The binder covers a mostly helical face of the addiction module toxin RelE from Brevundimonas, together with the strand at the toxin's N-terminus. Nonpolar side chains lie between the helices, bordered by charged and polar ones. The binder is an antibody Fv, numbered sequentially along each chain. Every structure and binding outcome here comes from a predictive model, and none is measured.

Target sequence: MKVRIARAAINDLVEIERHISRDNPAAARRQVAALFDRCHSLAHNPMRYPATPITGLRRRPHRSYLIFYRVTSDVEIIRILHAARDWTHLLATDDD

Starting design: VH: QVQLVQSGAEVKKPGSSVKVSCEASGVTFPNNAFSWVRQAPGQGLEWMGGIIPEDGETNYAQKFQGRVTITADGLTSTVYMELSRLRSEDTAVYFCARSFLLLRFGFYLEYIWGQGTMVTVSA VL: DIQMTQSPSSLSASVGDRVTITCRASQSSSYGVNWYQQKPGKAPSLLIFSHSIEFSGVPSRFSGSGSGTDFTLTISSLQPEDFATYYCQQSNTDSSTFGQGTKVEIK

Modelled complex:
Amino acid sequence: MKVRIARAAINDLVEIERHISRDNPAAARRQVAALFDRCHSLAHNPMRYPATPITGLRRRPHRSYLIFYRVTSDVEIIRILHAARDWTHLLATDDD
Amino acid sequence: QVQLVQSGAEVKKPGSSVKVSCEASGVTFPNNAFSWVRQAPGQGLEWMGGIIPEDGETNYAQKFQGRVTITADGLTSTVYMELSRLRSEDTAVYFCARSFLLLRFGFYLEYIWGQGTMVTVSA
Amino acid sequence: DIQMTQSPSSLSASVGDRVTITCRASQSSSYGVNWYQQKPGKAPSLLIFSHSIEFSGVPSRFSGSGSGTDFTLTISSLQPEDFATYYCQQSNTDSSTFGQGTKVEIK
Repeated sequence: MKVRIARAAINDLVEIERHISRDNPAAARRQVAALFDRCHSLAHNPMRYPATPITGLRRRPHRSYLIFYRVTSDVEIIRILHAARDWTHLLATDDD
Repeated sequence: QVQLVQSGAEVKKPGSSVKVSCEASGVTFPNNAFSWVRQAPGQGLEWMGGIIPEDGETNYAQKFQGRVTITADGLTSTVYMELSRLRSEDTAVYFCARSFLLLRFGFYLEYIWGQGTMVTVSA
Repeated sequence: DIQMTQSPSSLSASVGDRVTITCRASQSSSYGVNWYQQKPGKAPSLLIFSHSIEFSGVPSRFSGSGSGTDFTLTISSLQPEDFATYYCQQSNTDSSTFGQGTKVEIK
């Protein structure tokens, strides 16, 4: 399947990189690279990861982060957020 | 919602300098990276450099090192590019772009672009 | 700095054709390349992020692939609005480089 990414998810990756880089630039590189790999691999068997309470929205965990996506004819990556955030509220108001 | 609005066209003489402005609206300015990319008439895109306004960190393409200075003003949410010792070969459209700088070491992604500023260098 | 070579530098094609543009980098990158479309008199626009992830809103006929130093942009069925110049971009450490561009023209 084809993988597509929303502007908000690109912004999320930038913020994750900056947050980690303040203390540990090497860890930031590894984390962002791993998140990129997880985004690419959603092209294969994207339905294997859990649904969220939000209809049609699925999540894939990686360490302390969650990759939020929808599956239609394509995989659409909507957001990439820290698991500890109130993401249910955030995603209910930010559905593009 | 994010817009980048650049200053108007300029005509300059060889040996002078030009300073182009790029005002960002609709976004938190200090936490974003910005790039300058130029395009001579009929030619391809040429990355000149970038800045992270939060800490003022800059990177410049080797070709422009020593002639280009990129600065930012957080009070006005504006990025500037100054190019010195102008030559006729510097005649180009100069674009600013909001860049994702993923990993300070190796990734620029120009996803929102300004309208471009034509700079003409002629005697 | 990275050297980027696009191929071909220009091509002529008809509506409905499959178009393939290649980009070769002098160095490999873990993050691959980005692809941009530029129409005359306009700023470039982003098509492909990290060699194969499309930006939302980009038509499905665009696809990217590749790894290491060799990357490809494919337009599966060319449309009238796709006649433009296409650029690849790669970054390393503290700089970025665009390919020289590929102009796609009506045959």

At the start, CDR-H3 lies across the helices, reaching target I10, L13, V14, V32 and F36. CDR-L2 runs alongside the N-terminal strand, making backbone hydrogen bonds with target V3 and I5. This design is the first running best.

Round 1 tries heavy-chain F100M, in CDR-H3, where the phenylalanine rests against target I10 and V14. Predicted binding is essentially unchanged, and the running best stays. The methionine keeps V14 and trades I10 for L13, so a flexible nonpolar chain seems to cover this patch about as well as the ring.

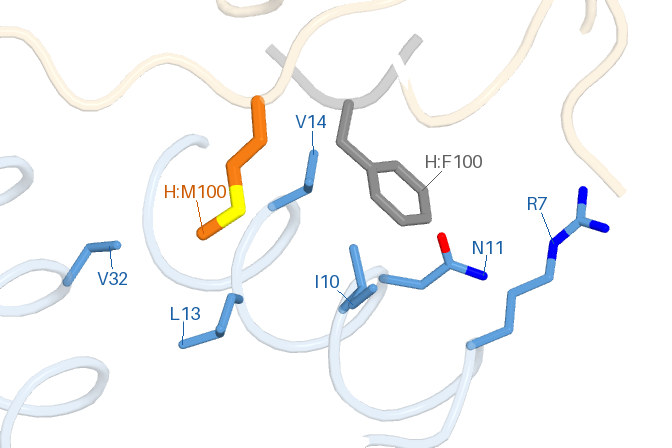
Heavy-chain F100M near target I10, L13 and V14, with the old side chain gray, the new one orange and target residues blue. Throughout, dashed lines are the polar contacts of just the one model drawn; the text counts only contacts that most of the models share.

Round 2 makes light-chain F49Y, at a framework position just before CDR-L2 that touches target I5 and F36. The variant is expected to be a weaker binder and is dropped. The model cannot place it reliably, so there are no new contacts to read. The added hydroxyl may fit poorly among these nonpolar neighbors.

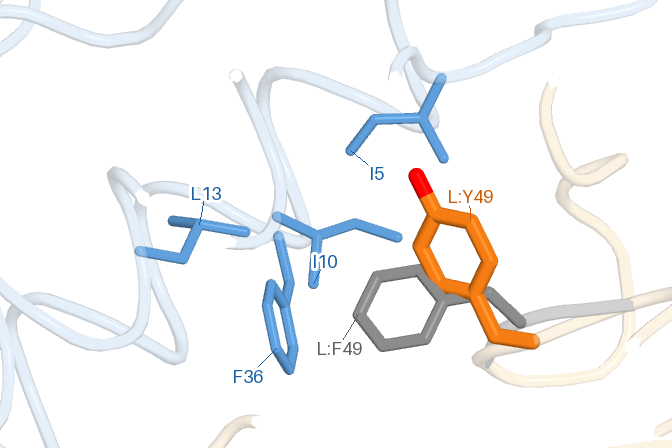
Light-chain F49Y laid onto the earlier design's pose, with target I5, I10, L13 and F36.

Round 3 returns to CDR-H3 with heavy-chain L102M. The leucine contacts target L13, V14 and F36. The predicted effect is neutral, and the leucine stays. Methionine touches target V32 instead, while heavy-chain F105 picks up target E17 and heavy-chain F107 picks up target F36. The loop appears to redistribute its contacts without net benefit.

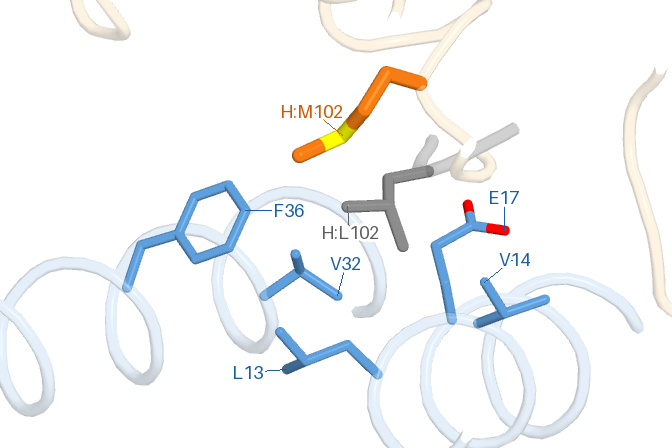
Heavy-chain L102M with target L13, V14, E17, V32 and F36.

Round 4 combines heavy-chain L103N/L109W with light-chain Y31E/F55Y. In CDR-H3, L103 lies against target E17, R29 and V32, and L109 against target I10. On the light chain, Y31 in CDR-L1 meets target A33 and F36, and F55 in CDR-L2 meets target R7 and I10. Predicted affinity is lower, and the set is discarded. No dependable pose emerges. Adding polarity and bulk at nonpolar contacts could explain the loss, but no single mutation can be blamed.

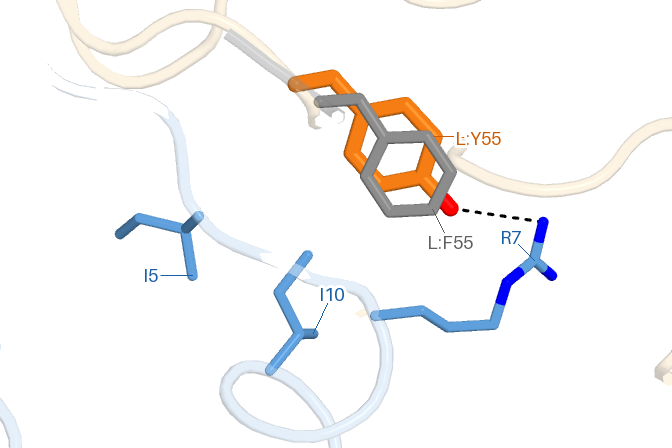
Light-chain F55Y with target I5, R7 and I10.

Round 5 joins heavy-chain R98S to light-chain S50K/E54M/S56Y. Heavy-chain R98, in CDR-H3, hydrogen-bonds to target N11. In CDR-L2, S50 grazes target F36 and H40, E54 forms salt bridges with target K2 and R4 and backbone bonds with V3 and I5, and S56 hydrogen-bonds to the target backbone at I5 and A6. The result is a predicted loss, so the running best holds. The variant's placement is uncertain. Several polar side-chain interactions are given up together, and their separate costs are unknown.

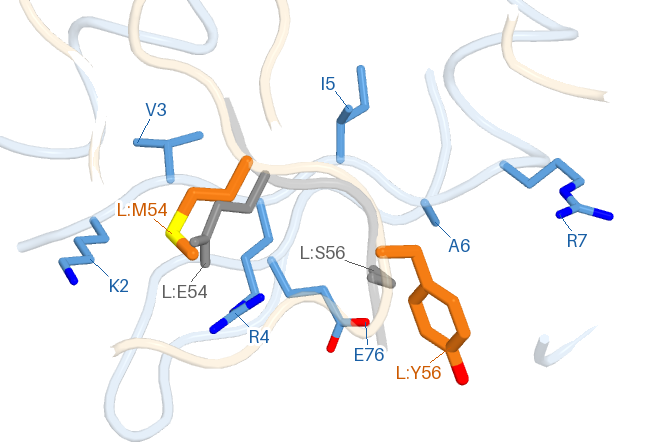
Light-chain E54M/S56Y beside target K2 through R7 and E76.

Round 6 tests light-chain F55S alone, replacing the ring that lies against target R7 and I10. Predicted binding is reduced, and the mutation is not kept. The model finds no convincing arrangement for the complex. Serine is small and polar, and probably leaves I10 poorly covered.

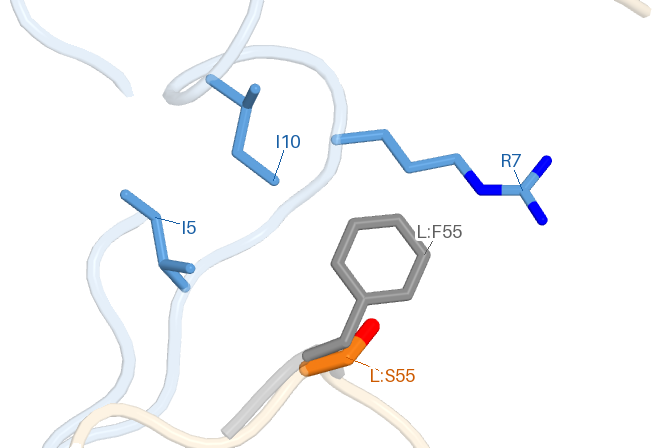
Light-chain F55S with target I5, R7 and I10.

Round 7 makes light-chain E54A, at the glutamate that pairs with target K2 and R4 and whose backbone bonds to the strand. The predicted effect is negative, and the glutamate stays. With no trustworthy pose, the cause is open. Alanine removes both the charge and most of the side chain that could lean against the target, and this round cannot separate the two.

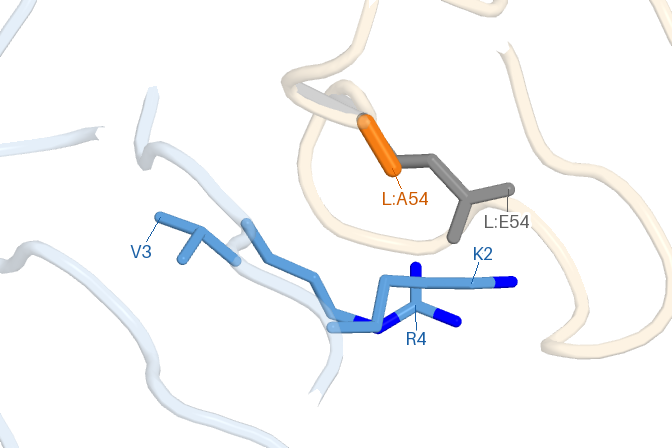
Light-chain E54A with target K2, V3 and R4.

Round 8 tries heavy-chain F100I, again at the ring over target I10 and V14. Predicted affinity is about level, leaving the running best as it is. Isoleucine touches the same target residues. Together with the methionine result, this suggests that the site accepts medium-sized nonpolar side chains without needing an aromatic one.

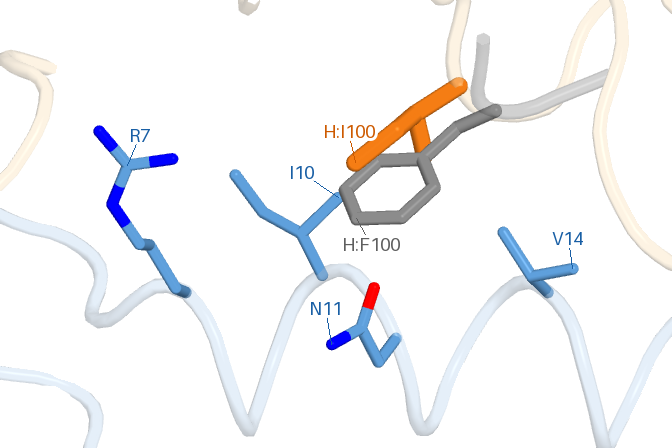
Heavy-chain F100I with target R7, I10, N11 and V14.

Round 9 pairs heavy-chain L103I with light-chain F49Y/S50G/S52E. Heavy-chain L103 touches target E17, R29 and V32. Light-chain F49 contacts target I5 and F36, S50 brushes target F36 and H40, and S52 hydrogen-bonds to H40. This variant is expected to be a weaker binder and is set aside. Its pose is unresolved. Light-chain F49Y is unfavorable by itself in round 2 and may be enough to explain the result, so little can be said about the other mutations.

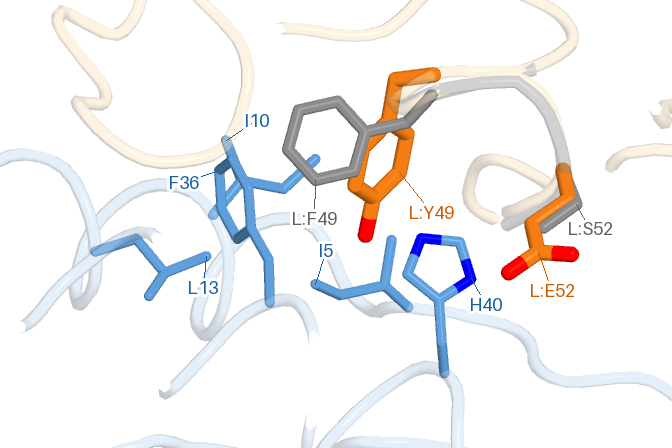
Light-chain F49Y/S52E laid onto the earlier design's pose, with target I5, F36 and H40 among the residues drawn.

Round 10 brings together heavy-chain N32W/L103Y/F105G and light-chain I53E. Heavy-chain N32, in CDR-H1, has no lasting target contact, L103 meets target E17, R29 and V32, and F105 touches target P25. Light-chain I53, in CDR-L2, nestles among target V3, R4, I5 and H40. Predicted binding is reduced, and none of these carries forward. The model again settles on no reliable pose. A charge in the largely nonpolar site of light-chain I53 is one plausible cost, and a glycine loosening CDR-H3 is another.

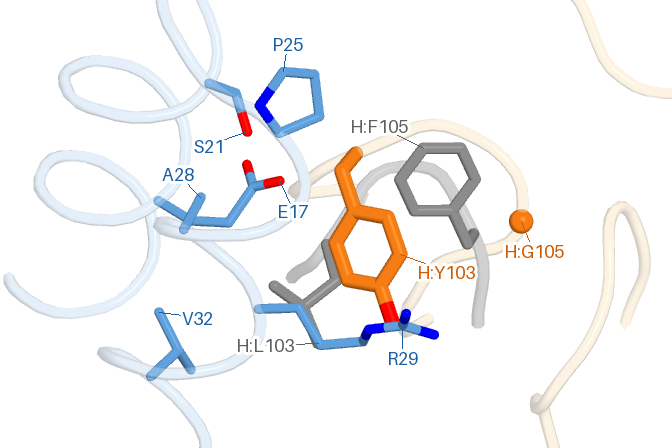
Heavy-chain L103Y/F105G laid onto the earlier design's pose, with target E17, P25, R29 and V32 among the residues drawn.

Round 11 makes heavy-chain L102I, changing the branching of the side chain that touches target L13, V14 and F36. There is no appreciable predicted change, so the starting design remains the running best. Isoleucine contacts target E17 in place of the leucine's partners. The contacts do not explain why that exchange costs so little.

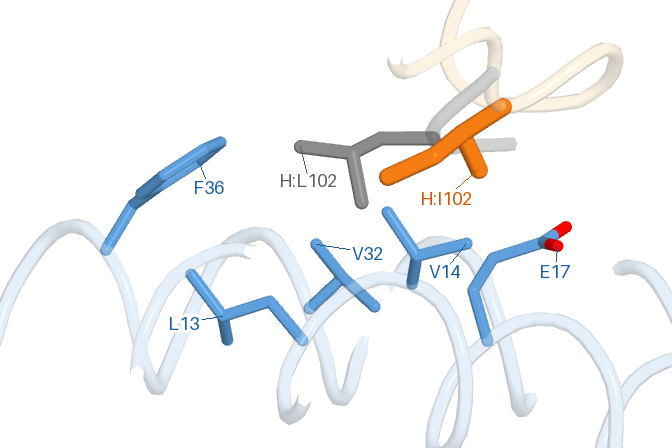
Heavy-chain L102I with target L13, V14, E17, V32 and F36.

Round 12 tries light-chain F49S, at the framework ring against target I5 and F36. Predicted affinity is lower, and the phenylalanine is retained. No well-defined pose is available. Since serine and tyrosine both fare worse here, the site seems to prefer a side chain that is both large and entirely nonpolar.

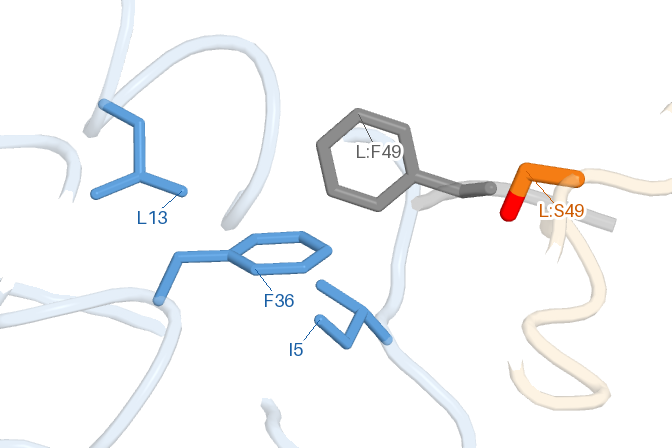
Light-chain F49S with target I5, L13 and F36.

Round 13 tests heavy-chain L102F, at the leucine contacting target L13, V14 and F36. It gives a predicted gain and becomes the running best. The new ring lies against target V32 and F36. Methionine and isoleucine only match leucine here, so the benefit plausibly comes from a broader, flat side chain that fills more of the space between the helices and meets the aromatic F36.

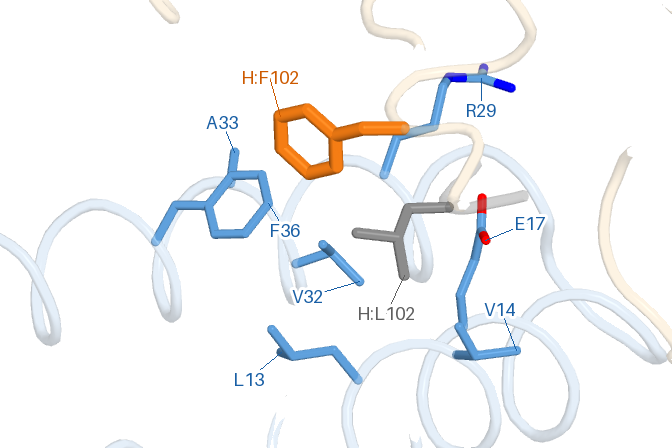
Heavy-chain L102F with target L13, V14, V32 and F36 among the residues drawn.

Round 14 makes light-chain F55M on that design, where the phenylalanine touches target I10. The predicted effect is strongly positive, and the mutation joins heavy-chain L102F in the running best. Methionine contacts both target R7 and I10. Nearby, heavy-chain F100 gains contact with target R7, heavy-chain F102 reaches target I10, and heavy-chain Y111 makes a backbone hydrogen bond to R7. Methionine likely supplies the nonpolar cover that serine lacks, while bending enough to let CDR-H3 settle around the same helix.

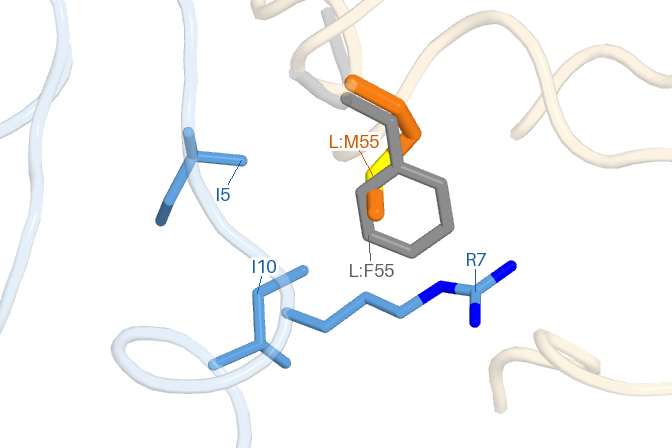
Light-chain F55M with target I5, R7 and I10.

Round 15 tries heavy-chain F100W. The phenylalanine now touches target R7, I10, N11 and V14. Predicted affinity is much lower, and the mutation is rejected. Tryptophan keeps V14 but shifts toward target L13, V32 and F36, and heavy-chain F102 loses target I10 and L13. Heavy-chain N31 also loses its backbone hydrogen bond to target R18. New contacts from heavy-chain Y111 to target I10 and N11 evidently do not compensate. Unlike methionine or isoleucine, the double ring seems large enough to intrude on the space its neighbor uses.

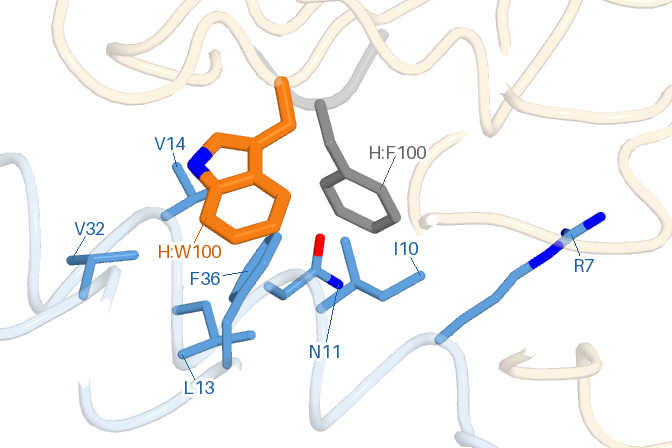
Heavy-chain F100W with target I10, L13, V14, V32 and F36 among the residues drawn.

Round 16 makes light-chain I53F, where the isoleucine sits among target V3, R4, I5, C39 and H40. The outcome is a large predicted loss, and the isoleucine stays. The ring keeps these partners except R4, but light-chain S50 loses its hydrogen bonding to target H40 and light-chain M55 loses target R7. The site is probably too tight for phenylalanine, which disturbs CDR-L2 on either side.

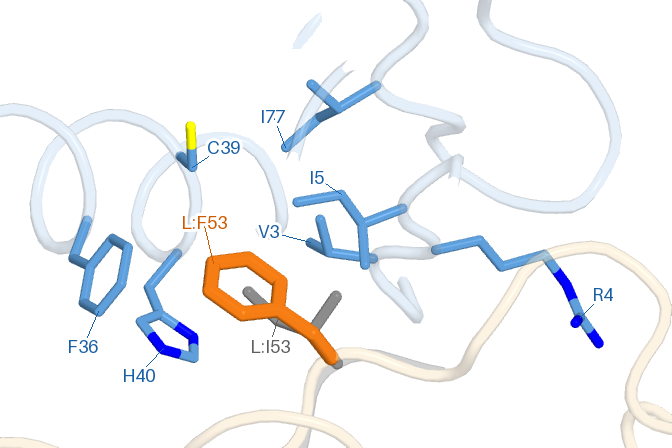
Light-chain I53F with target V3, R4, I5, C39 and H40 among the residues drawn.

Round 17 combines heavy-chain N32H/R104L/F107L with light-chain E54I. Heavy-chain N32 only skims target R18. In CDR-H3, R104 touches target E17, P25 and R29 and makes a backbone hydrogen bond to E17, while F107 meets target F36. Light-chain E54 still lies against target K2 and R4, with its salt bridges and its backbone bonds to V3 and I5. The variant is expected to be a stronger binder, and the whole set enters the running best.

Heavy-chain H32 now hydrogen-bonds to target N11. Heavy-chain L104 keeps E17 and P25 and exchanges R29 for A28, and L107 keeps F36. Light-chain I54 gives up the salt bridges but preserves the side-chain contact and backbone bonds. Light-chain F49 loses target I5 and I10, and S50 loses target F36. The new hydrogen bond may help, as may removing a positive charge beside target R29, but no mutation can be credited individually.

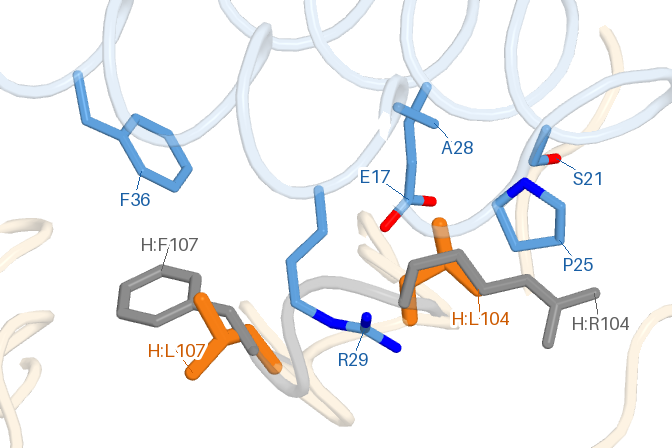
Heavy-chain R104L/F107L with target E17, P25, A28, R29 and F36 among the residues drawn.

Round 18 tests light-chain I54D, at the isoleucine lying against target K2 and R4 and backbone-bonded to V3 and I5. Predicted binding is about unchanged, and the running best keeps isoleucine. Aspartate restores the salt bridges and retains the backbone bonds. Light-chain F49 regains target I5 and I10 and I53 reaches target C39, while heavy-chain L109 loses target I10. Charge therefore seems optional in this design. Alanine's earlier loss may reflect too little side chain against the strand, although it arises in a different background.

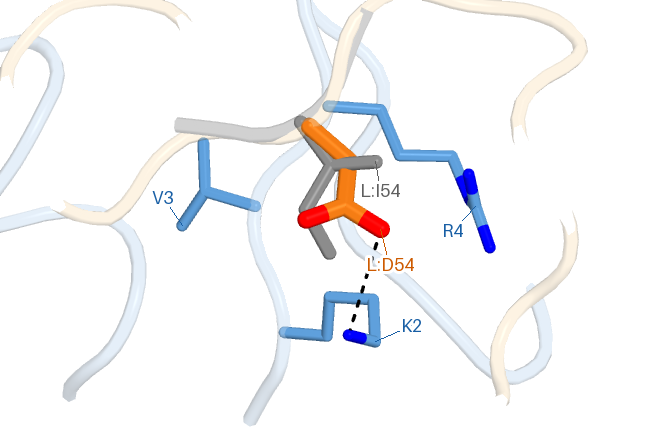
Light-chain I54D with target K2, V3 and R4.

The best design overall is the one from round 17, carrying heavy-chain N32H/L102F/R104L/F107L and light-chain E54I/F55M. It is expected to be a far stronger binder than the start, and its interface is modelled with confidence.

Final design: VH: QVQLVQSGAEVKKPGSSVKVSCEASGVTFPNHAFSWVRQAPGQGLEWMGGIIPEDGETNYAQKFQGRVTITADGLTSTVYMELSRLRSEDTAVYFCARSFLFLLFGLYLEYIWGQGTMVTVSA VL: DIQMTQSPSSLSASVGDRVTITCRASQSSSYGVNWYQQKPGKAPSLLIFSHSIIMSGVPSRFSGSGSGTDFTLTISSLQPEDFATYYCQQSNTDSSTFGQGTKVEIK

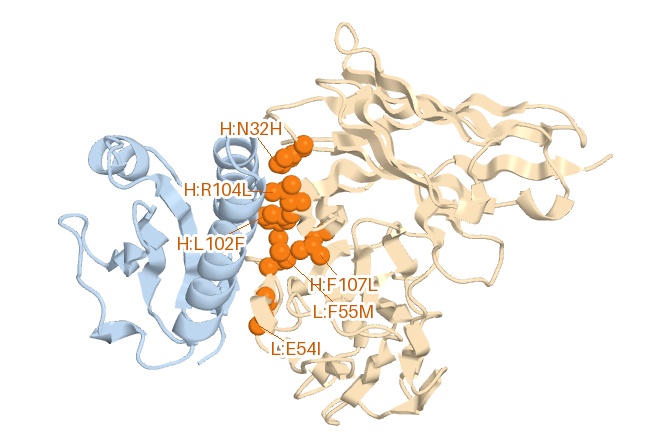
The whole final complex, with the target pale blue, the binder pale orange and the side chains that differ from the start as orange spheres.

On the helices, the predictions favor well-fitted nonpolar cover of target I10, L13, V14, V32 and F36. Heavy-chain F102 spans this patch and outperforms the aliphatic residues tried there. Heavy-chain position 100 suits phenylalanine and, in the starting design, methionine or isoleucine. Light-chain position 55 does best with flexible methionine against target I10, and light-chain position 49 with phenylalanine against target F36. Heavy-chain H32, L104 and L107 are favored only as part of a group.

Along the strand, the predictions favor designs that keep the backbone bonds from light-chain positions 54 and 56 to target V3 and I5, a compact isoleucine at light-chain position 53, and the hydrogen bonds from light-chain S50 and S52 to target H40. Light-chain position 54 can be isoleucine or aspartate, with no evident advantage from salt bridges to target K2 and R4. The predictions argue against trimming light-chain position 54 to alanine, placing serine at light-chain 49 or 55 or tyrosine at 49, and crowding the interface with tryptophan at heavy-chain 100 or phenylalanine at light-chain 53.